User: What surface does this 80-residue minibinder cover on its target, an L,D-TPase catalytic domain-containing protein from Cyanobacteriota?

The target sequence is: MSLLGGLLATPGAAEITAPSLGAFSEQAAPIPVKPPTSDLSKWPAAEQPVELVLRLNERKLFVFRGDTLETSFPVAVGKAGWETPTGTFEVSYMLENPGWTNPFTGELMAPGPENPLGERWIAFWTDGRNEIGFHGTPNHDSIGEAASHGCVRLYNEHIRELYELVTPGTLVTVLP

The starting binder is: DEQQLKNLREWYADLEESRDGKGLRIRNFENLAKKVEGEDKEAVKFMIRKAKRKYREVEAMMRIYKGFIEDSERRIRAAQ

Model: It covers a proline-rich loop and a neighbouring patch of strands. The target's loop, around P32 to T37, meets binder L8, W11 and L15 from the first helix and Y65 and F68 from the second. The strands offer the second helix hydrophobic V53, F62, F64 and L175, bordered by charged E51 and K60. Target D67, in a nearby loop, faces the first helix. All structures and binding effects here are computed, and none are measured.

User: How would you describe the impact of the binder substitutions S18T and G38D on binding?

Model: Positive, the predictions suggest. Binder S18 grazes target T37 and D39, and threonine similarly grazes T37 and S38. Position 38 makes no lasting contact before or after. Elsewhere, binder R25 loses its salt bridge to target E51, and binder E39 sits less snugly against E58 and K60. These contacts don't explain the gain. Replacing glycine may steady the second helix, but neither substitution is tested alone. Both enter the working design.

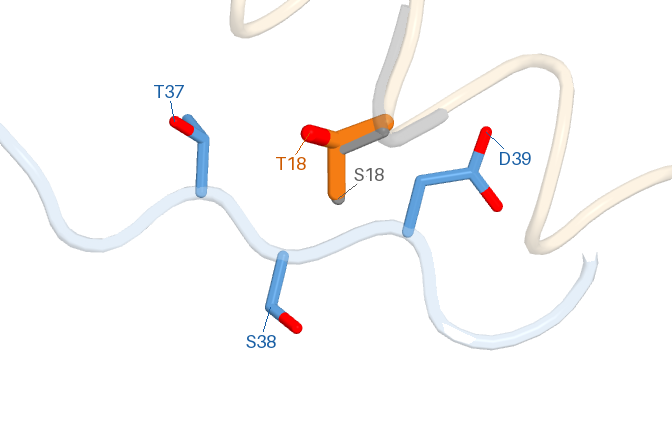
S18T is shown by target T37, S38 and D39, with the old side chain gray, the new one orange and target residues blue. These views use one predicted model apiece and draw its polar contacts as dashes; the text goes by what most predictions agree on, which may be fewer bonds.

User: What would you expect L15I, D40Q, E42P and F46L to do to binding strength?

Model: Probably weaken it greatly, as no reliable bound arrangement is predicted. In the working design, binder L15 rests on target P35 and T37, D40 forms a salt bridge with K60, E42 lies against R55, and F46 covers V53, T173 and L175. Glutamine removes a charge, leucine offers less surface than phenylalanine, and proline tends to disrupt a helix. Any of these could contribute, and the step is discarded.

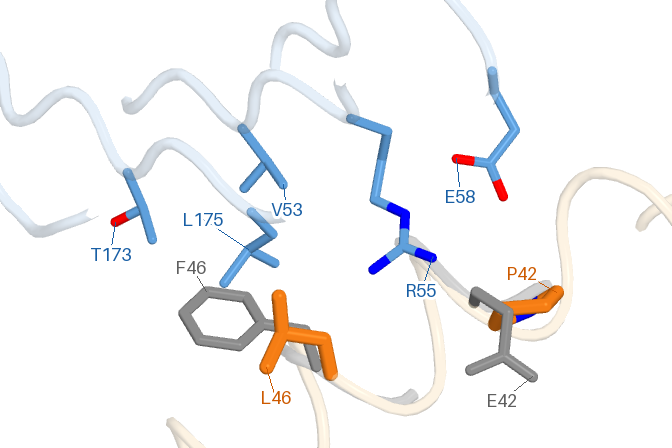
F46L and E42P are laid onto the earlier design's pose, beside target V53, R55, E58, T173 and L175.

User: Assuming a variant with D14S and D40H were built, would it beat the working design?

Model: Probably not; it is predicted to fall short. Binder position 14 only trades a faint touch on target K34 for one on T37. Binder H40 lies against target F62 and L69 but lacks the aspartate's salt bridge to K60. That lost pairing is a plausible cause, although D14S comes with it. Binder R25 regains its bridge to target E51, yet the working design stays ahead.

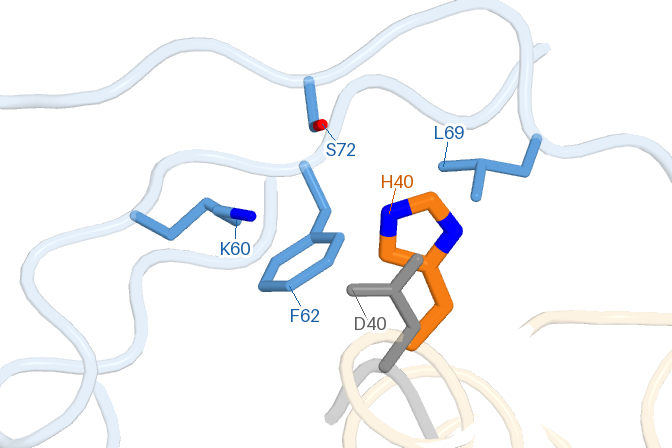
D40H is shown with target K60, F62, L69 and S72.

User: Do D14M and L32F sacrifice binding strength?

Model: Yes, a great deal of predicted strength, and the binder has no dependable placement. Beforehand, binder D14 only brushes target K34, and L32 brushes F64 and L69. Such light contacts don't explain the loss. A rigid ring may crowd position 32, but the methionine could also be responsible. Neither is kept.

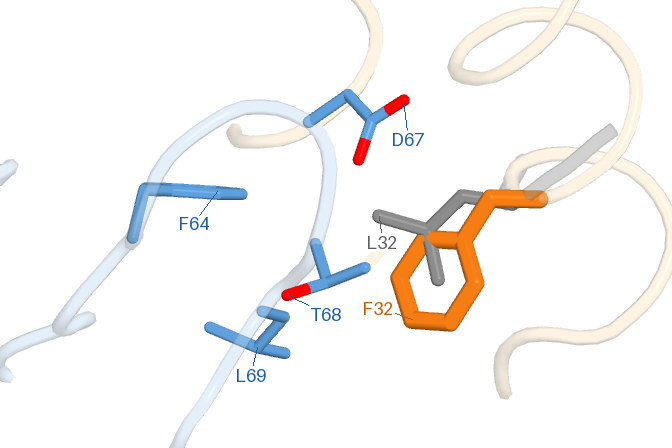
L32F is shown with target F64, D67, T68 and L69.

User: Is M47R harmful or helpful?

Model: Very harmful in the predictions, which yield no convincing complex. Binder M47 lies against target E51 and F64. Arginine might seem a good match for the glutamate, but the flexible, uncharged methionine probably suits the aromatic surface of F64 better. This substitution comes alone, so the loss belongs to it, and M47 stays.

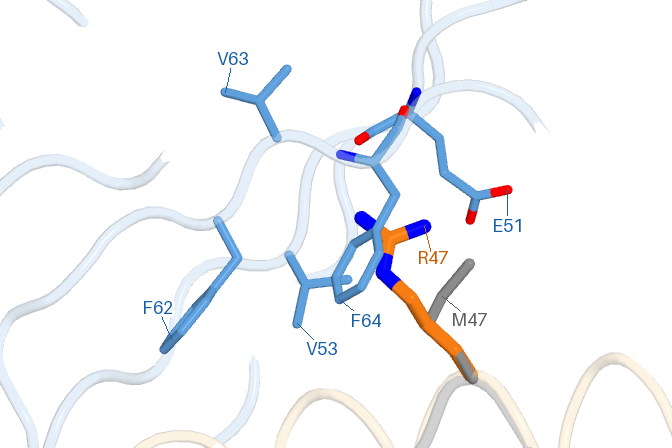
M47R is laid onto the earlier design's pose, among target E51, V53, F62, V63 and F64.

User: Is the E39D variant a weaker or stronger partner for the target?

Model: Apparently neither, as modelled. Binder E39 forms a salt bridge with target K60, whereas the shorter aspartate only skims E58, K60 and F62. That bridge seems dispensable, perhaps because binder D40 also pairs with K60. The working design keeps E39.

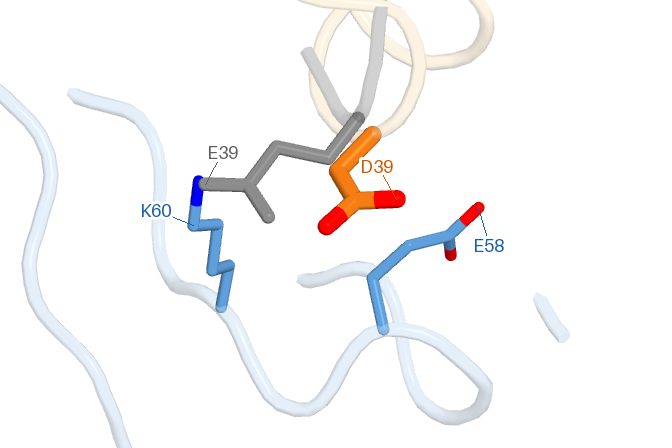
E39D is shown with target E58 and K60.

User: How would you describe the impact of K50H?

Model: Negative, by prediction. Binder K50 forms a salt bridge with target E51, which the shorter, mostly neutral histidine hardly reaches. Binder M47 also loses its contact with E51, while R25 picks up a bridge to it without rescuing the result. A long, positive side chain appears to suit position 50, and the lysine remains.

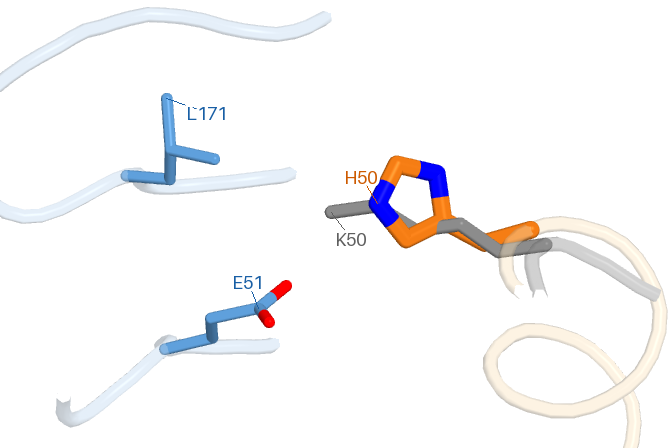
K50H is shown with target E51 and L171.

User: What would you expect from R25I together with F46N?

Model: Probably much weaker binding, with no trustworthy docking predicted. Binder R25 lies along target D67 and pairs with its charge, which isoleucine cannot do. Binder F46 covers target V53, T173 and L175, a largely nonpolar patch that seems ill suited to a small, polar asparagine. Both variants that replace F46 fare badly, but each carries other substitutions, so its importance is an inference. The working design is unchanged.

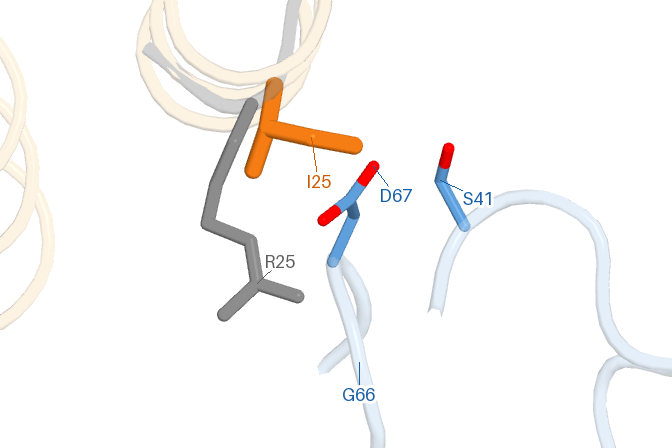
R25I is laid onto the earlier design's pose, near target S41, G66 and D67.

User: If the F29R variant were built, would it outdo the working design?

Model: Most likely yes, according to the predictions. Binder F29 rests against target F64 and D67. Arginine gives up F64 but stays against D67, forms a salt bridge with it and donates a hydrogen bond to the backbone of G66. Nearby, binder R25 gains a hydrogen bond to target Q48 and contact with S41, and binder L32 settles against T68. This acidic loop seems to prefer a charged hydrogen-bond donor to a ring. F29R joins the working design.

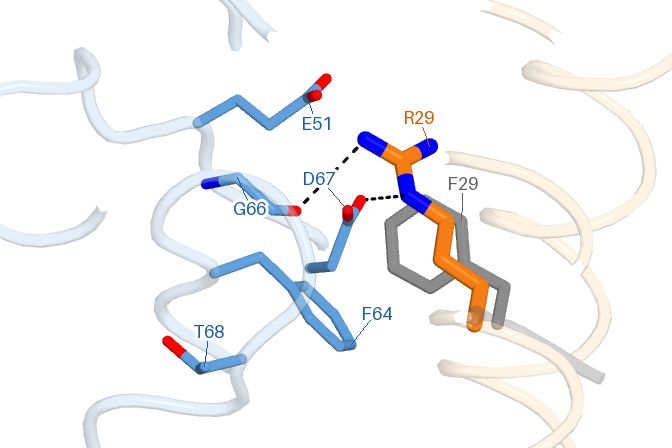
F29R is shown with target E51, F64, G66, D67 and T68.

User: Do E2Y, I26V, K54E and Y55K sacrifice binding strength?

Model: No, predicted strength improves. None of these binder positions touches the target consistently, before or after, and the only change noted at the interface is that binder M61 leaves target P35. The contacts therefore offer no explanation. An effect on the binder's own fold or charge is possible, but no single substitution can be credited. All four are carried forward.

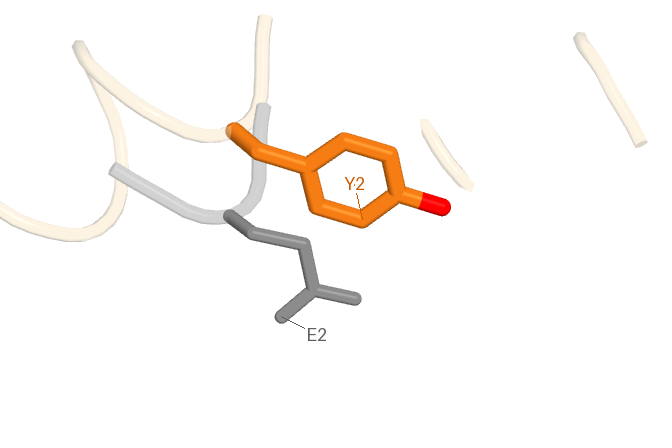
E2Y is shown, with no target residue close enough to be drawn.

User: Is I64V harmful or helpful?

Model: Neither, the predictions suggest. Binder position 64 has no persistent target contact with either side chain. Binder M61 returns to target P35 without evident benefit, so that contact seems to matter little. The working design retains I64.

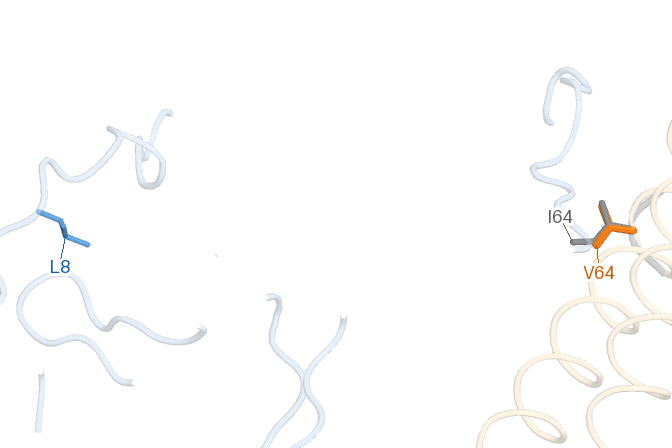
I64V is shown with the target's L8.

User: Is the variant with T18Y and N28R a weaker or stronger partner?

Model: It is predicted to be about equal. Binder T18 just reaches target T37 and S38, while tyrosine lies across T37, S38 and D39. Binder R28 replaces the asparagine's hydrogen bond to target D67 with a salt bridge and adds a hydrogen bond to the backbone of S41. Target L69 gains contact with binder L32 and loses it with D40. More contact need not mean better predicted binding, and the pair is not adopted.

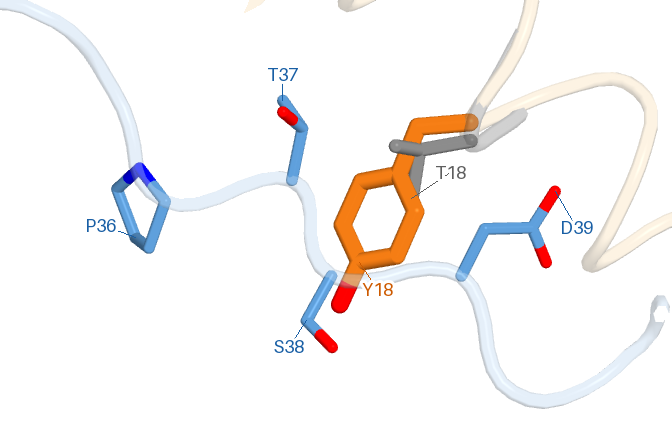
T18Y is shown with target P36, T37, S38 and D39.

User: How would you describe the impact of R29L and K55Y?

Model: Negative, the models suggest. Leucine at binder position 29 still touches target D67 but can supply neither the salt bridge nor the hydrogen bond to G66. Binder R25 also loses its polar links to target Q48 and D67, and L32 leaves T68, though M61 regains P35. Position 55 stays clear of the target. Losing the arginine is the likelier cause, consistent with F29R, but restoring Y55 may contribute. Neither is kept.

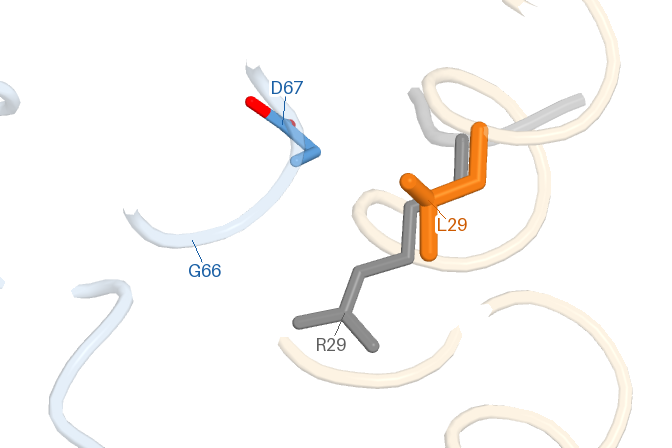
R29L is shown with target G66 and D67.

User: What would you expect N7D, T18S, R29F and M47R to do?

Model: Weaken predicted binding greatly. Binder position 7 remains away from the target, and S18 only grazes target D39. Binder F29 recovers target F64 but forfeits the polar links to G66 and D67. Binder R47 does form a salt bridge with target E51 while touching F64. Elsewhere, binder R25, L32 and D40 lose target Q48, T68 and L69 respectively, and M61 regains P35. Since M47R and phenylalanine at 29 each fare worse in isolated comparisons, both probably contribute despite the new bridge. The step is discarded.

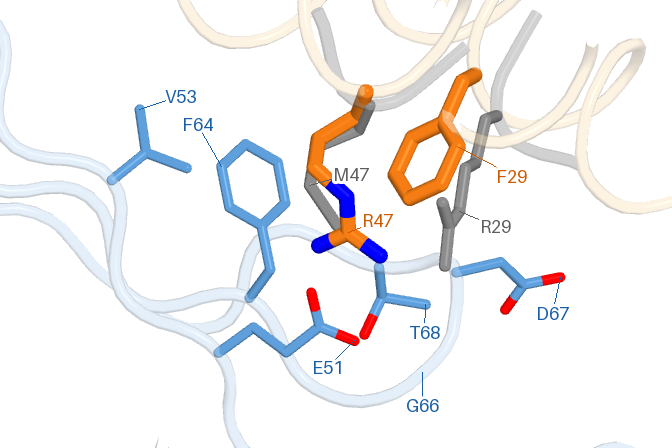
M47R and R29F are shown with target E51, V53, F64, G66, D67 and T68.

User: Would an N28K variant beat the working design?

Model: Probably not; they are predicted to be even. Lysine at binder position 28 stays against target D67 but loses the asparagine's hydrogen bond. With arginine also tolerated alongside T18Y, this position seems permissive, perhaps because binder R25 and R29 already engage D67. N28 stays.

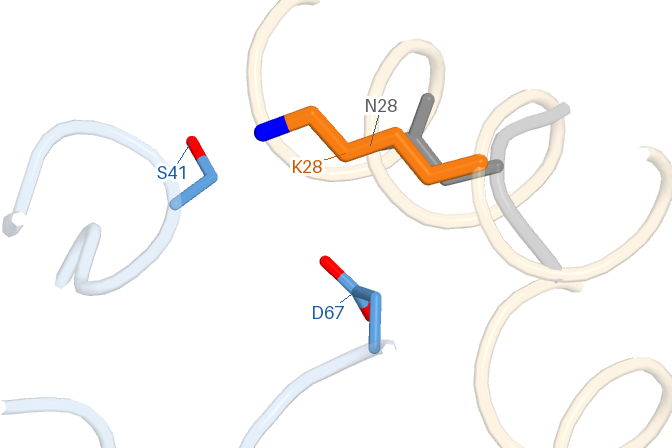
N28K is shown with target S41 and D67.

User: Which design is best overall, and what does this target want from a binder?

Model: The best carries E2Y, S18T, I26V, F29R, G38D, K54E and Y55K. It is predicted to bind far better than the start, with a confidently modelled interface.

Its sequence is: DYQQLKNLREWYADLEETRDGKGLRVRNRENLAKKVEDEDKEAVKFMIRKAKREKREVEAMMRIYKGFIEDSERRIRAAQ

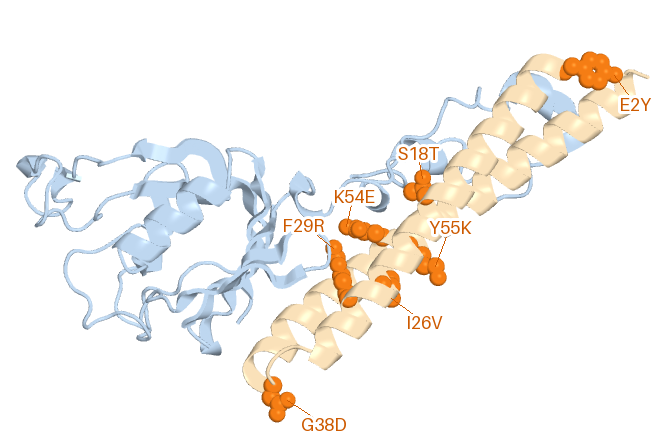
The whole final complex has the target in pale blue, the binder in pale orange and side chains that differ from the start as orange spheres.

The predictions favor nonpolar cover over the target's strands, with methionine at binder position 47 against F64 and, less certainly, phenylalanine at 46 over V53, T173 and L175. Around that patch they favor matched charges: binder R29 with target D67 and the G66 backbone, K50 with E51, and probably D40 with K60 and R25 with D67. Binder L8, W11, L15, Y65 and F68 cover the proline-rich loop, A43 and V44 meet F64, and E17 pairs with K42, though none of these is tested alone.

Binder positions 28, 39 and 64 tolerate the replacements tried. The predictions disfavor arginine at 47, histidine at 50 and hydrophobic residues at 29. On weaker evidence from combined substitutions, they also discourage a smaller residue at 46, a neutral one at 25 or 40, a ring at 32 and proline at 42.